# Nanobody variants against a PilZ domain-containing protein

The target was a PilZ domain-containing protein from Alphaproteobacteria, and the binder was a 124-residue nanobody. All structures and binding outcomes here were predicted by a model rather than measured.

Target sequence: MIWNYVREQKPRATNRRRYRRHTVAQMRAEIDQTKARIQDISEASVRVIGAPSWLVPGQGIAMRLIFPTPKKEIRIPIYGQVLRRSEIGLIVIYSRPLDHWSISFKTLIDAGHNLVSA

Starting nanobody: QVQLQESGGGLVQAGGSLRLSCAASGRIDDTYVMGWFRQAPGKEREFVAAISWGGGYTYDADSVKGRFAISRDNAKNTVYLQMNSLKPEDTAVYYCAALDLELLERGYGGFNYWGQGTQVTVSS

The two are predicted to dock like this:
């Protein structure tokens, strides 16, 4: 039921080409009770290692991004589409989960890097 | 619980400058995003600029890019909006807002805390 709704909403592939990719240690994704590792991520796409084997290109997917921050893990639900599956991981393009995602995304990434701002 | 109070609004001639301040009471964490919005008479409230509290990353609306600059002073718990090259179309009530990213787990996607607003009037 909820999966049918998610599969009807497709993000556009061109969005991921405009955004910087980030690597954050221990960042994970939750897909249908499976916790998988995020290899890298942008504000429009994510590369996942260890995603469930039944996911195929073109499929709509609901998942949670798990951002590590010093205070706690912050879980962000997203809706996306599997773009590609390869030996380097599952590539998912996803719709913005909220207004002002660009600044919110950078804020979460920075918190996960334990960076000290200038 | 965060409370926000804007100041620095007023009347200014076109081409002039103003600096708005937003003092926050309460704790602001690295996972907060602070922002400015504005609402002109008869129009919907619109996004102006935002800054990440922890990292200092900024994002500006296209309509103000290159003219306005958002900044923060963590020690004073204050966010600023430097407005340069002001135009009559910038006339609006300006609101400070805060987004607590920890609240996103509930699916809430908007800014959670709002100030009362400060009037900016740009005369020709």
């Amino acid at each position: 039921m909820i999966w049918n709704y998610v599969r009807e909403q497709k993000p556009r592939a061109t969005n991921r080409r405009r955004y910087r990719r980030h690597t954050v240690a221990q960042m994970r994704a939750e897909i249908d009770q499976t916790k998988a590792r995020i290899q890298d991520i942008s504000e429009a796409s994510v590369r996942v290692i260890g995603a469930p084997s039944w996911l195929v290109p073109g499929q709509g997917i609901a998942m949670r991004l798990i951002f590590p921050t010093p205070k706690k893990e912050i879980r962000i639900p997203i809706y996306g589409q599997v773009l590609r599956r390869s030996e380097i991981g599952l590539i998912v393009i996803y719709s913005r989960p909220l207004d002002h995602w660009s600044i919110s995304f950078k804020t979460l990434i920075d918190a996960g890097h334990n960076l000290v701002s200038a | 619980q965060v409370q926000l109070q804007e100041s620095g609004g007023g009347l200014v001639q076109a081409g002039g400058s103003l600096r708005l301040s937003c003092a926050a009471s309460g704790r602001i964490d690295d996972t907060y995003v602070m922002g400015w919005f504005r609402q002109a008479p008869g129009k919907e409230r619109e996004f102006v600029a935002a800054i990440s509290w922890g990292g200092g990353y900024t994002y500006d609306a296209d309509s103000v890019k290159g003219r306005f600059a958002i900044s923060r002073d963590n020690a004073k718990n204050t966010v600023y909006l430097q407005m340069n090259s002001l135009k009559p179309e910038d006339t609006a009530v300006y609101y400070c807002a805060a987004l607590d990213l920890e609240l996103l787990e509930r699916g809430y996607g908007g800014f959670n805390y709002w100030g009362q607003g400060t009037q900016v009037t740009v005369s020709s």

The starting site spanned a target helix bearing Ile103 and Thr107, the nearby His100, a strand bearing Ile74 and Ile76, and a loop bearing Lys71 and Lys72. Numbering is sequential along each chain, not by an antibody scheme, and every change is to the binder.

## Tyr59Val/Glu102Leu/Gly110Asp

With Tyr59Val/Glu102Leu/Gly110Asp, predicted association was favored over the starting design, and this variant became the current lead. In CDR3, Glu102 had rested against target Lys72. Leucine reached target Lys71 and Ile74 as well and gained a backbone hydrogen bond to Lys72, plausibly suiting the lysines' hydrocarbon stems. In CDR2, Val59 packed against target Ile103, which tyrosine had only grazed. Binder Asp110 sat near the like-charged target Asp99. No change could be credited alone.

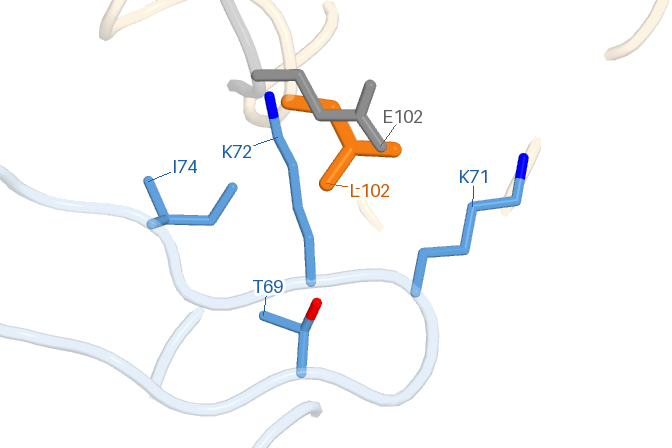
Glu102Leu, with the old side chain gray, the new one orange, and target Thr69, Lys71, Lys72 and Ile74 blue. Dashes in these pictures mark polar contacts in a single prediction; some don't hold up in repeat predictions, and the text doesn't count them.

## Leu104Ile/Asp110Leu

The model estimated that Leu104Ile/Asp110Leu left binding about the same, so the current lead stood. Both isomers at CDR3 position 104 lay against target Ile76 and Leu98. Leu110 removed the like-charge pairing with target Asp99 but found no lasting contact, suggesting that the repulsion had cost little.

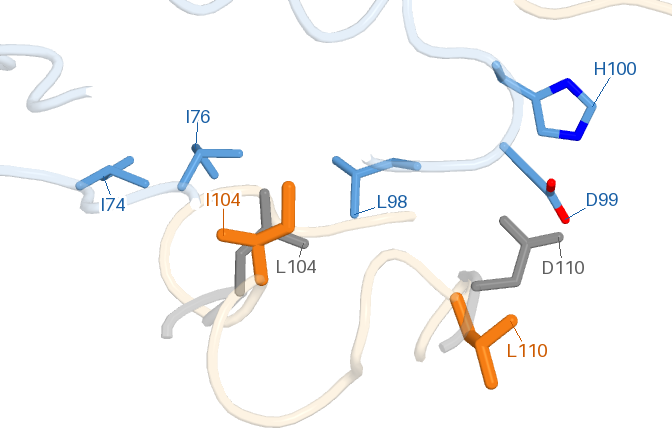
Leu104Ile and Asp110Leu with target Ile74, Ile76, Leu98, Asp99 and His100.

## Glu105Leu/Phe111Tyr

Modelled binding after Glu105Leu/Phe111Tyr moved neither up nor down appreciably, and neither CDR3 change was kept. Glu105 had touched target Ile74 and Arg75 and hydrogen-bonded to the Arg75 backbone, while Phe111 had brushed target His100. Neither replacement held a contact, so those interactions seemed dispensable.

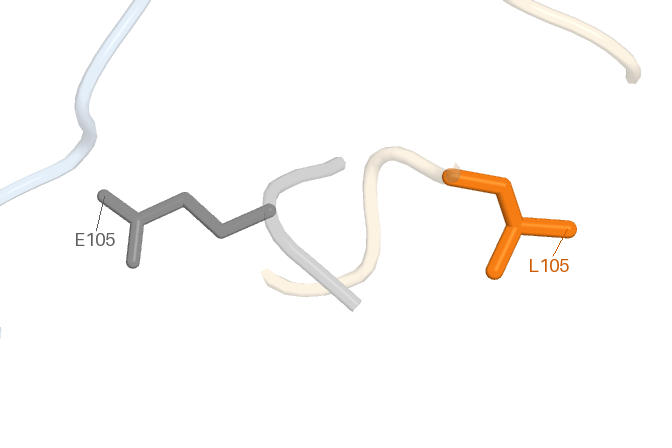
Glu105Leu, with the old binder laid onto the new pose and no target residue close enough to draw.

## Asp29Phe

The Asp29Phe form performed on a par with the current lead in the prediction and was set aside. In CDR1, a salt bridge to target Lys71 gave way to a glancing aromatic contact. The bridge was apparently not essential, perhaps because water competes for exposed charges.

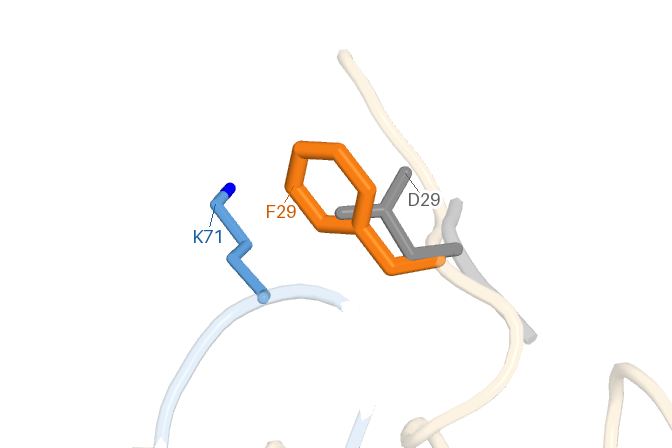
Asp29Phe with target Lys71.

## Val33Leu

Given Val33Leu, the nanobody was expected to bind better, and this became the current lead. In CDR1, valine had met target Ile103 and Thr107. Leucine retained only Ile103, but binder Tyr57 now packed there too. The longer side chain may have tightened the hydrophobic cluster around that isoleucine.

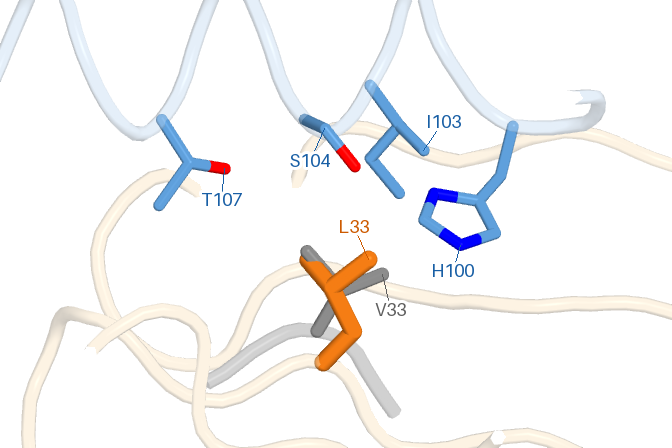
Val33Leu with target His100, Ile103, Ser104 and Thr107.

## Asp29Lys/Ile51Trp

With Asp29Lys/Ile51Trp, predicted association was strongly disfavored relative to the current lead, which stayed. Asp29 had paired with target Lys71, and Ile51 in CDR2 had skimmed target Ile103. The variant could not be placed reliably, leaving no contacts to interpret. Lysine may have repelled Lys71, or tryptophan may have distorted CDR2.

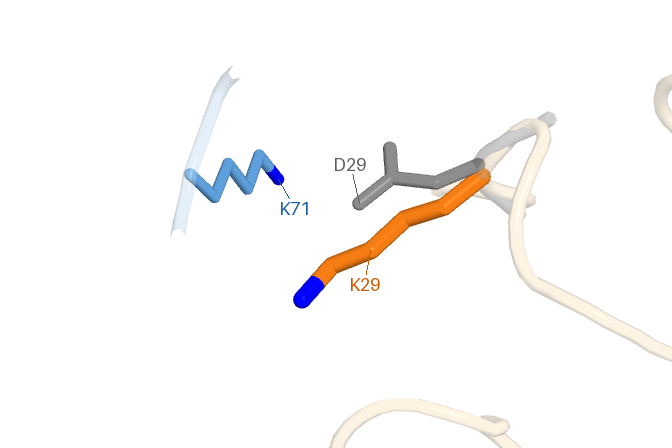
Asp29Lys with target Lys71, the variant laid onto the earlier design's pose.

## Ile51Met/Tyr57Val/Gly109Leu

The model estimated that Ile51Met/Tyr57Val/Gly109Leu sharply diminished binding, and the variant was dropped. In CDR2, Tyr57 had lain across target Ile103, Lys106 and Asp110, hydrogen-bonding to the last, while Ile51 made only marginal contact. The backbone of Gly109 in CDR3 had bonded to target His100. No dependable pose emerged. Valine lacks tyrosine's reach and hydroxyl, a plausible cause that was not separated from the other changes.

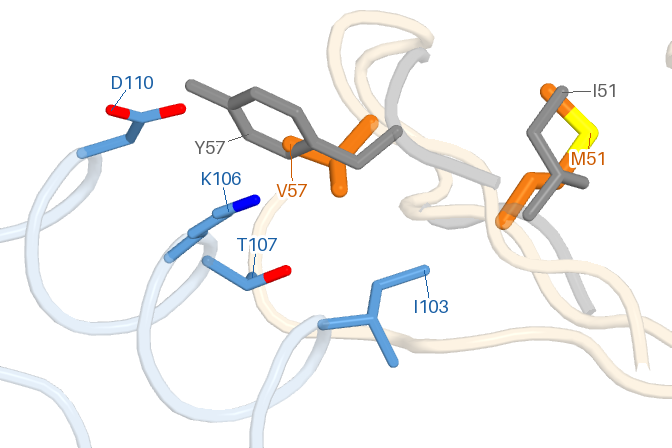
Tyr57Val and Ile51Met with target Ile103, Lys106, Thr107 and Asp110.

## Asp29Thr/Arg106Gln/Gly109Tyr

Per the model, binding after Asp29Thr/Arg106Gln/Gly109Tyr moved downward, so the current lead remained. Thr29 lost the bridge to target Lys71, and neither arginine nor glutamine at CDR3 position 106 engaged the target. Tyr109 exchanged the hydrogen bond to target His100 for packing on target Ile2 and Trp3, while binder Tyr57 left target Ile103. Since Asp29Phe had been tolerated, bulk at 109 was a likelier cause than the lost bridge.

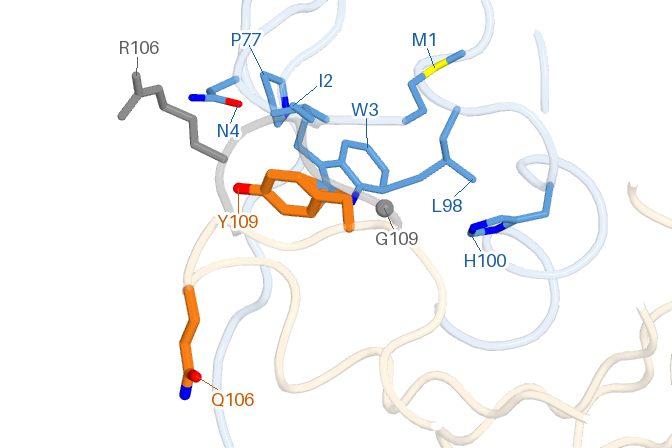
Gly109Tyr and Arg106Gln with target Met1, Ile2, Trp3, Asn4, Pro77, Leu98 and His100.

## Ala50Gln/Leu104Ile

The Ala50Gln/Leu104Ile form was predicted to perform worse than the current lead and was not kept. In CDR2, Ala50 had scarcely reached target Ile103. Glutamine pressed against both Ile103 and target His100, and the pose shifted. Ile104 preserved leucine's contacts with target Ile76 and Leu98 and had appeared harmless earlier, which pointed to crowding by the larger, polar Gln50.

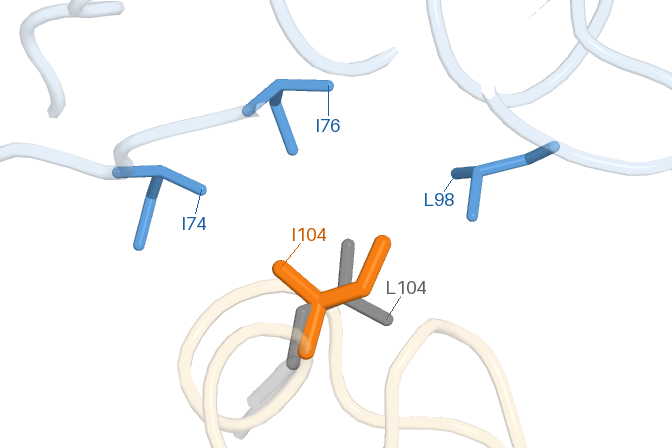
Leu104Ile with target Ile74, Ile76 and Leu98.

## Tyr57Asn/Gly109Ser

Given Tyr57Asn/Gly109Ser, the nanobody was expected to bind far worse, and the current lead held. Asn57 still met target Lys106 and hydrogen-bonded to target Asp110, but no longer packed on Ile103 or Asp110. Ser109 lost the bond to target His100 and only skirted target Tyr5 and Leu98. Binder Leu102 also lost its backbone bond to target Lys72, although binder Glu105 gained a salt bridge there. A hydrogen bond alone seemed a poor substitute for the Tyr57 ring.

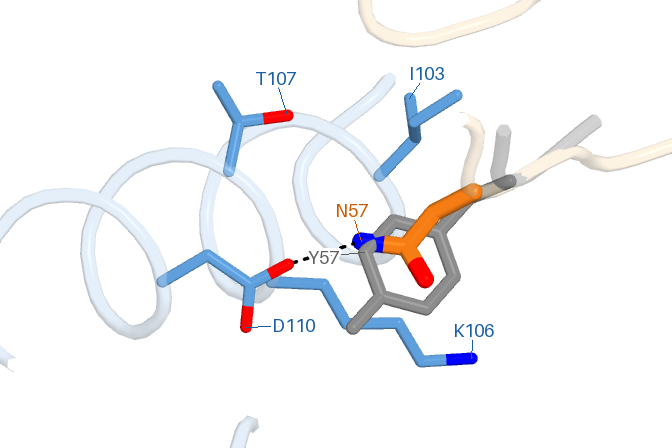
Tyr57Asn with target Ile103, Lys106, Thr107 and Asp110.

## Val59Pro/Leu103Phe/Leu104Tyr

With Val59Pro/Leu103Phe/Leu104Tyr, modelled association was heavily disfavored relative to the current lead, and the variant was discarded. Val59 had packed on target Ile103 and Leu104 on target Ile76 and Leu98, whereas binder Leu103 had no stable partner. The new pose was too uncertain to read. Proline could have disrupted the strand beside CDR2, or the aromatic rings could have crowded CDR3.

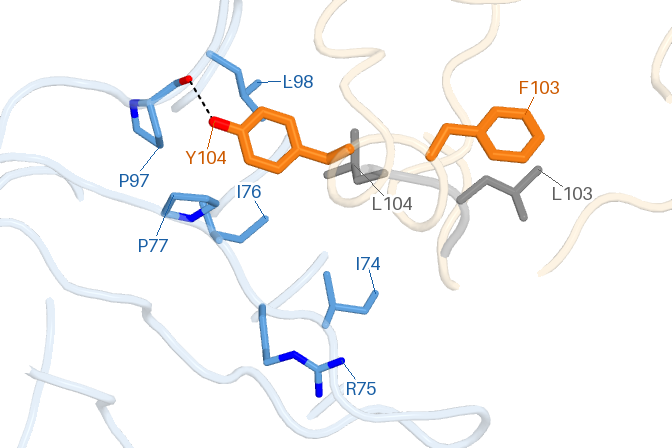
Leu104Tyr and Leu103Phe with target Ile74, Arg75, Ile76, Pro77, Pro97 and Leu98.

## Val59Thr/Leu102Tyr/Gly109Ser

The model estimated that Val59Thr/Leu102Tyr/Gly109Ser made little difference to binding, so none was adopted. Threonine, shaped like valine, stayed on target Ile103. Tyr102 kept the packing on target Lys71, Lys72 and Ile74, and replaced the backbone bond to Lys72 with hydrogen bonds to target Thr69 and the Lys71 backbone. Ser109 again lacked the bond to target His100. Its tolerance here suggested that Tyr57Asn drove the earlier loss, though compensation by Tyr102 was possible.

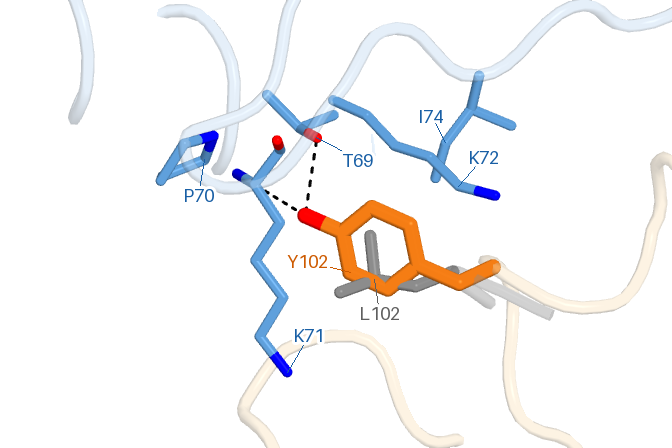
Leu102Tyr with target Thr69, Pro70, Lys71, Lys72 and Ile74.

## Leu99Lys

Computed binding after Leu99Lys stayed roughly level, and the current lead was retained. Leucine at this CDR3 position had leaned on target His100, while lysine only brushed target Leu98. That packing appeared to contribute little.

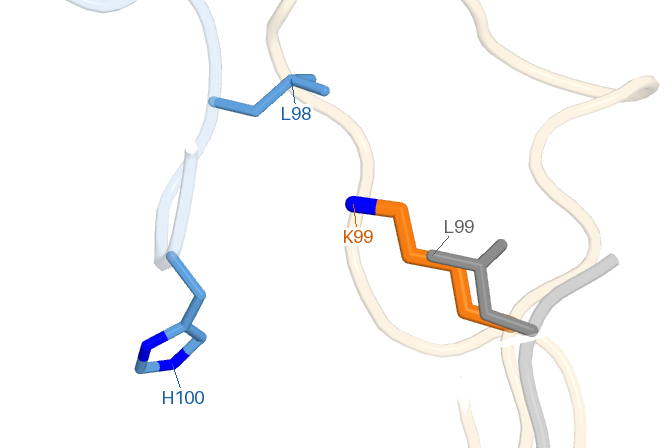
Leu99Lys with target Leu98 and His100.

## Arg106Glu/Phe111Tyr

The Arg106Glu/Phe111Tyr form performed better in the prediction and became the current lead. Where arginine had found no partner, Glu106 formed a salt bridge with target Arg64 and packed against it and target Pro77. Tyr111 traded a faint contact with target His100 for packing on target Ile2. Binder Leu99 also reached Ile2, and binder Glu105 gained a backbone hydrogen bond to target Trp3. Phe111Tyr had brought no gain alongside Glu105Leu, so charge reversal was the likelier driver, though it was never isolated.

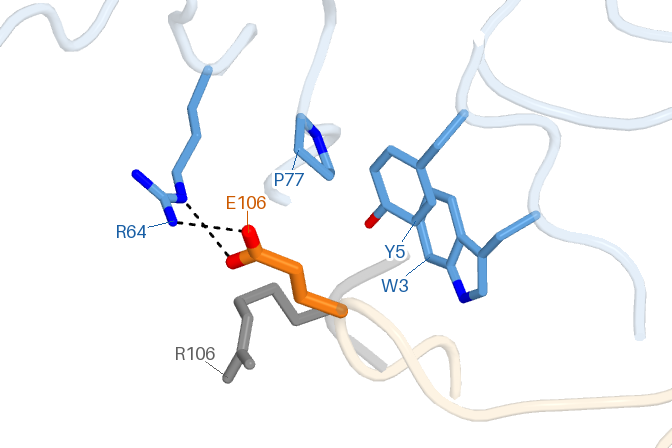
Arg106Glu with target Trp3, Tyr5, Arg64 and Pro77.

## Tyr57Lys/Tyr111Arg

Given Tyr57Lys/Tyr111Arg, the nanobody was expected to bind much worse, and the current lead stayed. Tyr57 had covered target Ile103, Lys106 and Asp110, and Tyr111 had packed on target Ile2. The model found no trustworthy pose. Flexible cations probably suited these packing roles poorly, and Lys57 may also have been repelled by target Lys106.

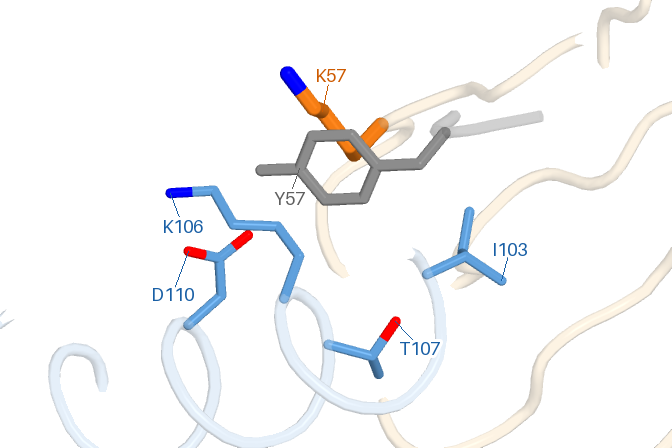
Tyr57Lys with target Ile103, Lys106, Thr107 and Asp110.

## The final design

The best design overall carried Val33Leu/Tyr59Val/Glu102Leu/Arg106Glu/Gly110Asp/Phe111Tyr. It was predicted to bind far better than the start, with moderate confidence in the interface.

Final nanobody: QVQLQESGGGLVQAGGSLRLSCAASGRIDDTYLMGWFRQAPGKEREFVAAISWGGGYTVDADSVKGRFAISRDNAKNTVYLQMNSLKPEDTAVYYCAALDLLLLEEGYGDYNYWGQGTQVTVSS

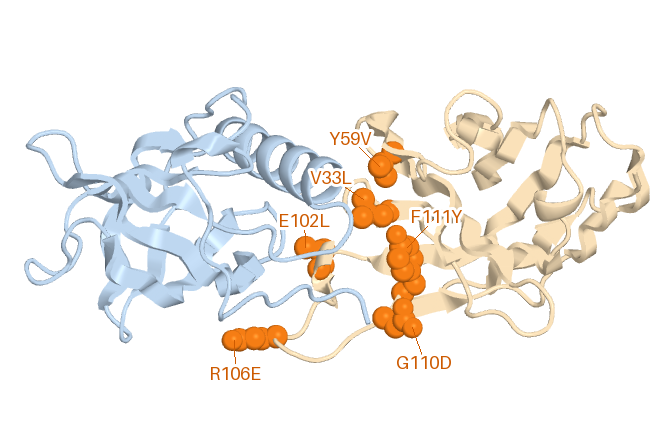
The whole final complex, target pale blue and binder pale orange, with side chains that differ from the start as orange spheres.

## What the predictions favored

On the target helix, the predictions favored close packing around Ile103, supplied by binder Leu33, Tyr57 and a compact valine or threonine at 59. Every variant that replaced Tyr57 fared far worse, though always with other changes. Binder Leu101, never varied, covered target Ser104, Thr107 and Leu108.

In CDR3, the model favored leucine or tyrosine at 102 against target Lys71, Lys72 and Ile74, an aliphatic residue at 104, and glutamate at 106 facing target Arg64. In the final pose, binder Leu104 and Tyr111 packed against the target's N-terminal segment, and binder residues 105 and 107 to 109 made backbone hydrogen bonds there.

The results argued for keeping binder positions 50 and 109 small, and against replacing Ile51 or the interface tyrosines, putting lysine opposite target Lys71, or combining Pro59 with aromatics at 103 and 104. These cautions all came from combined changes, so each remains an inference.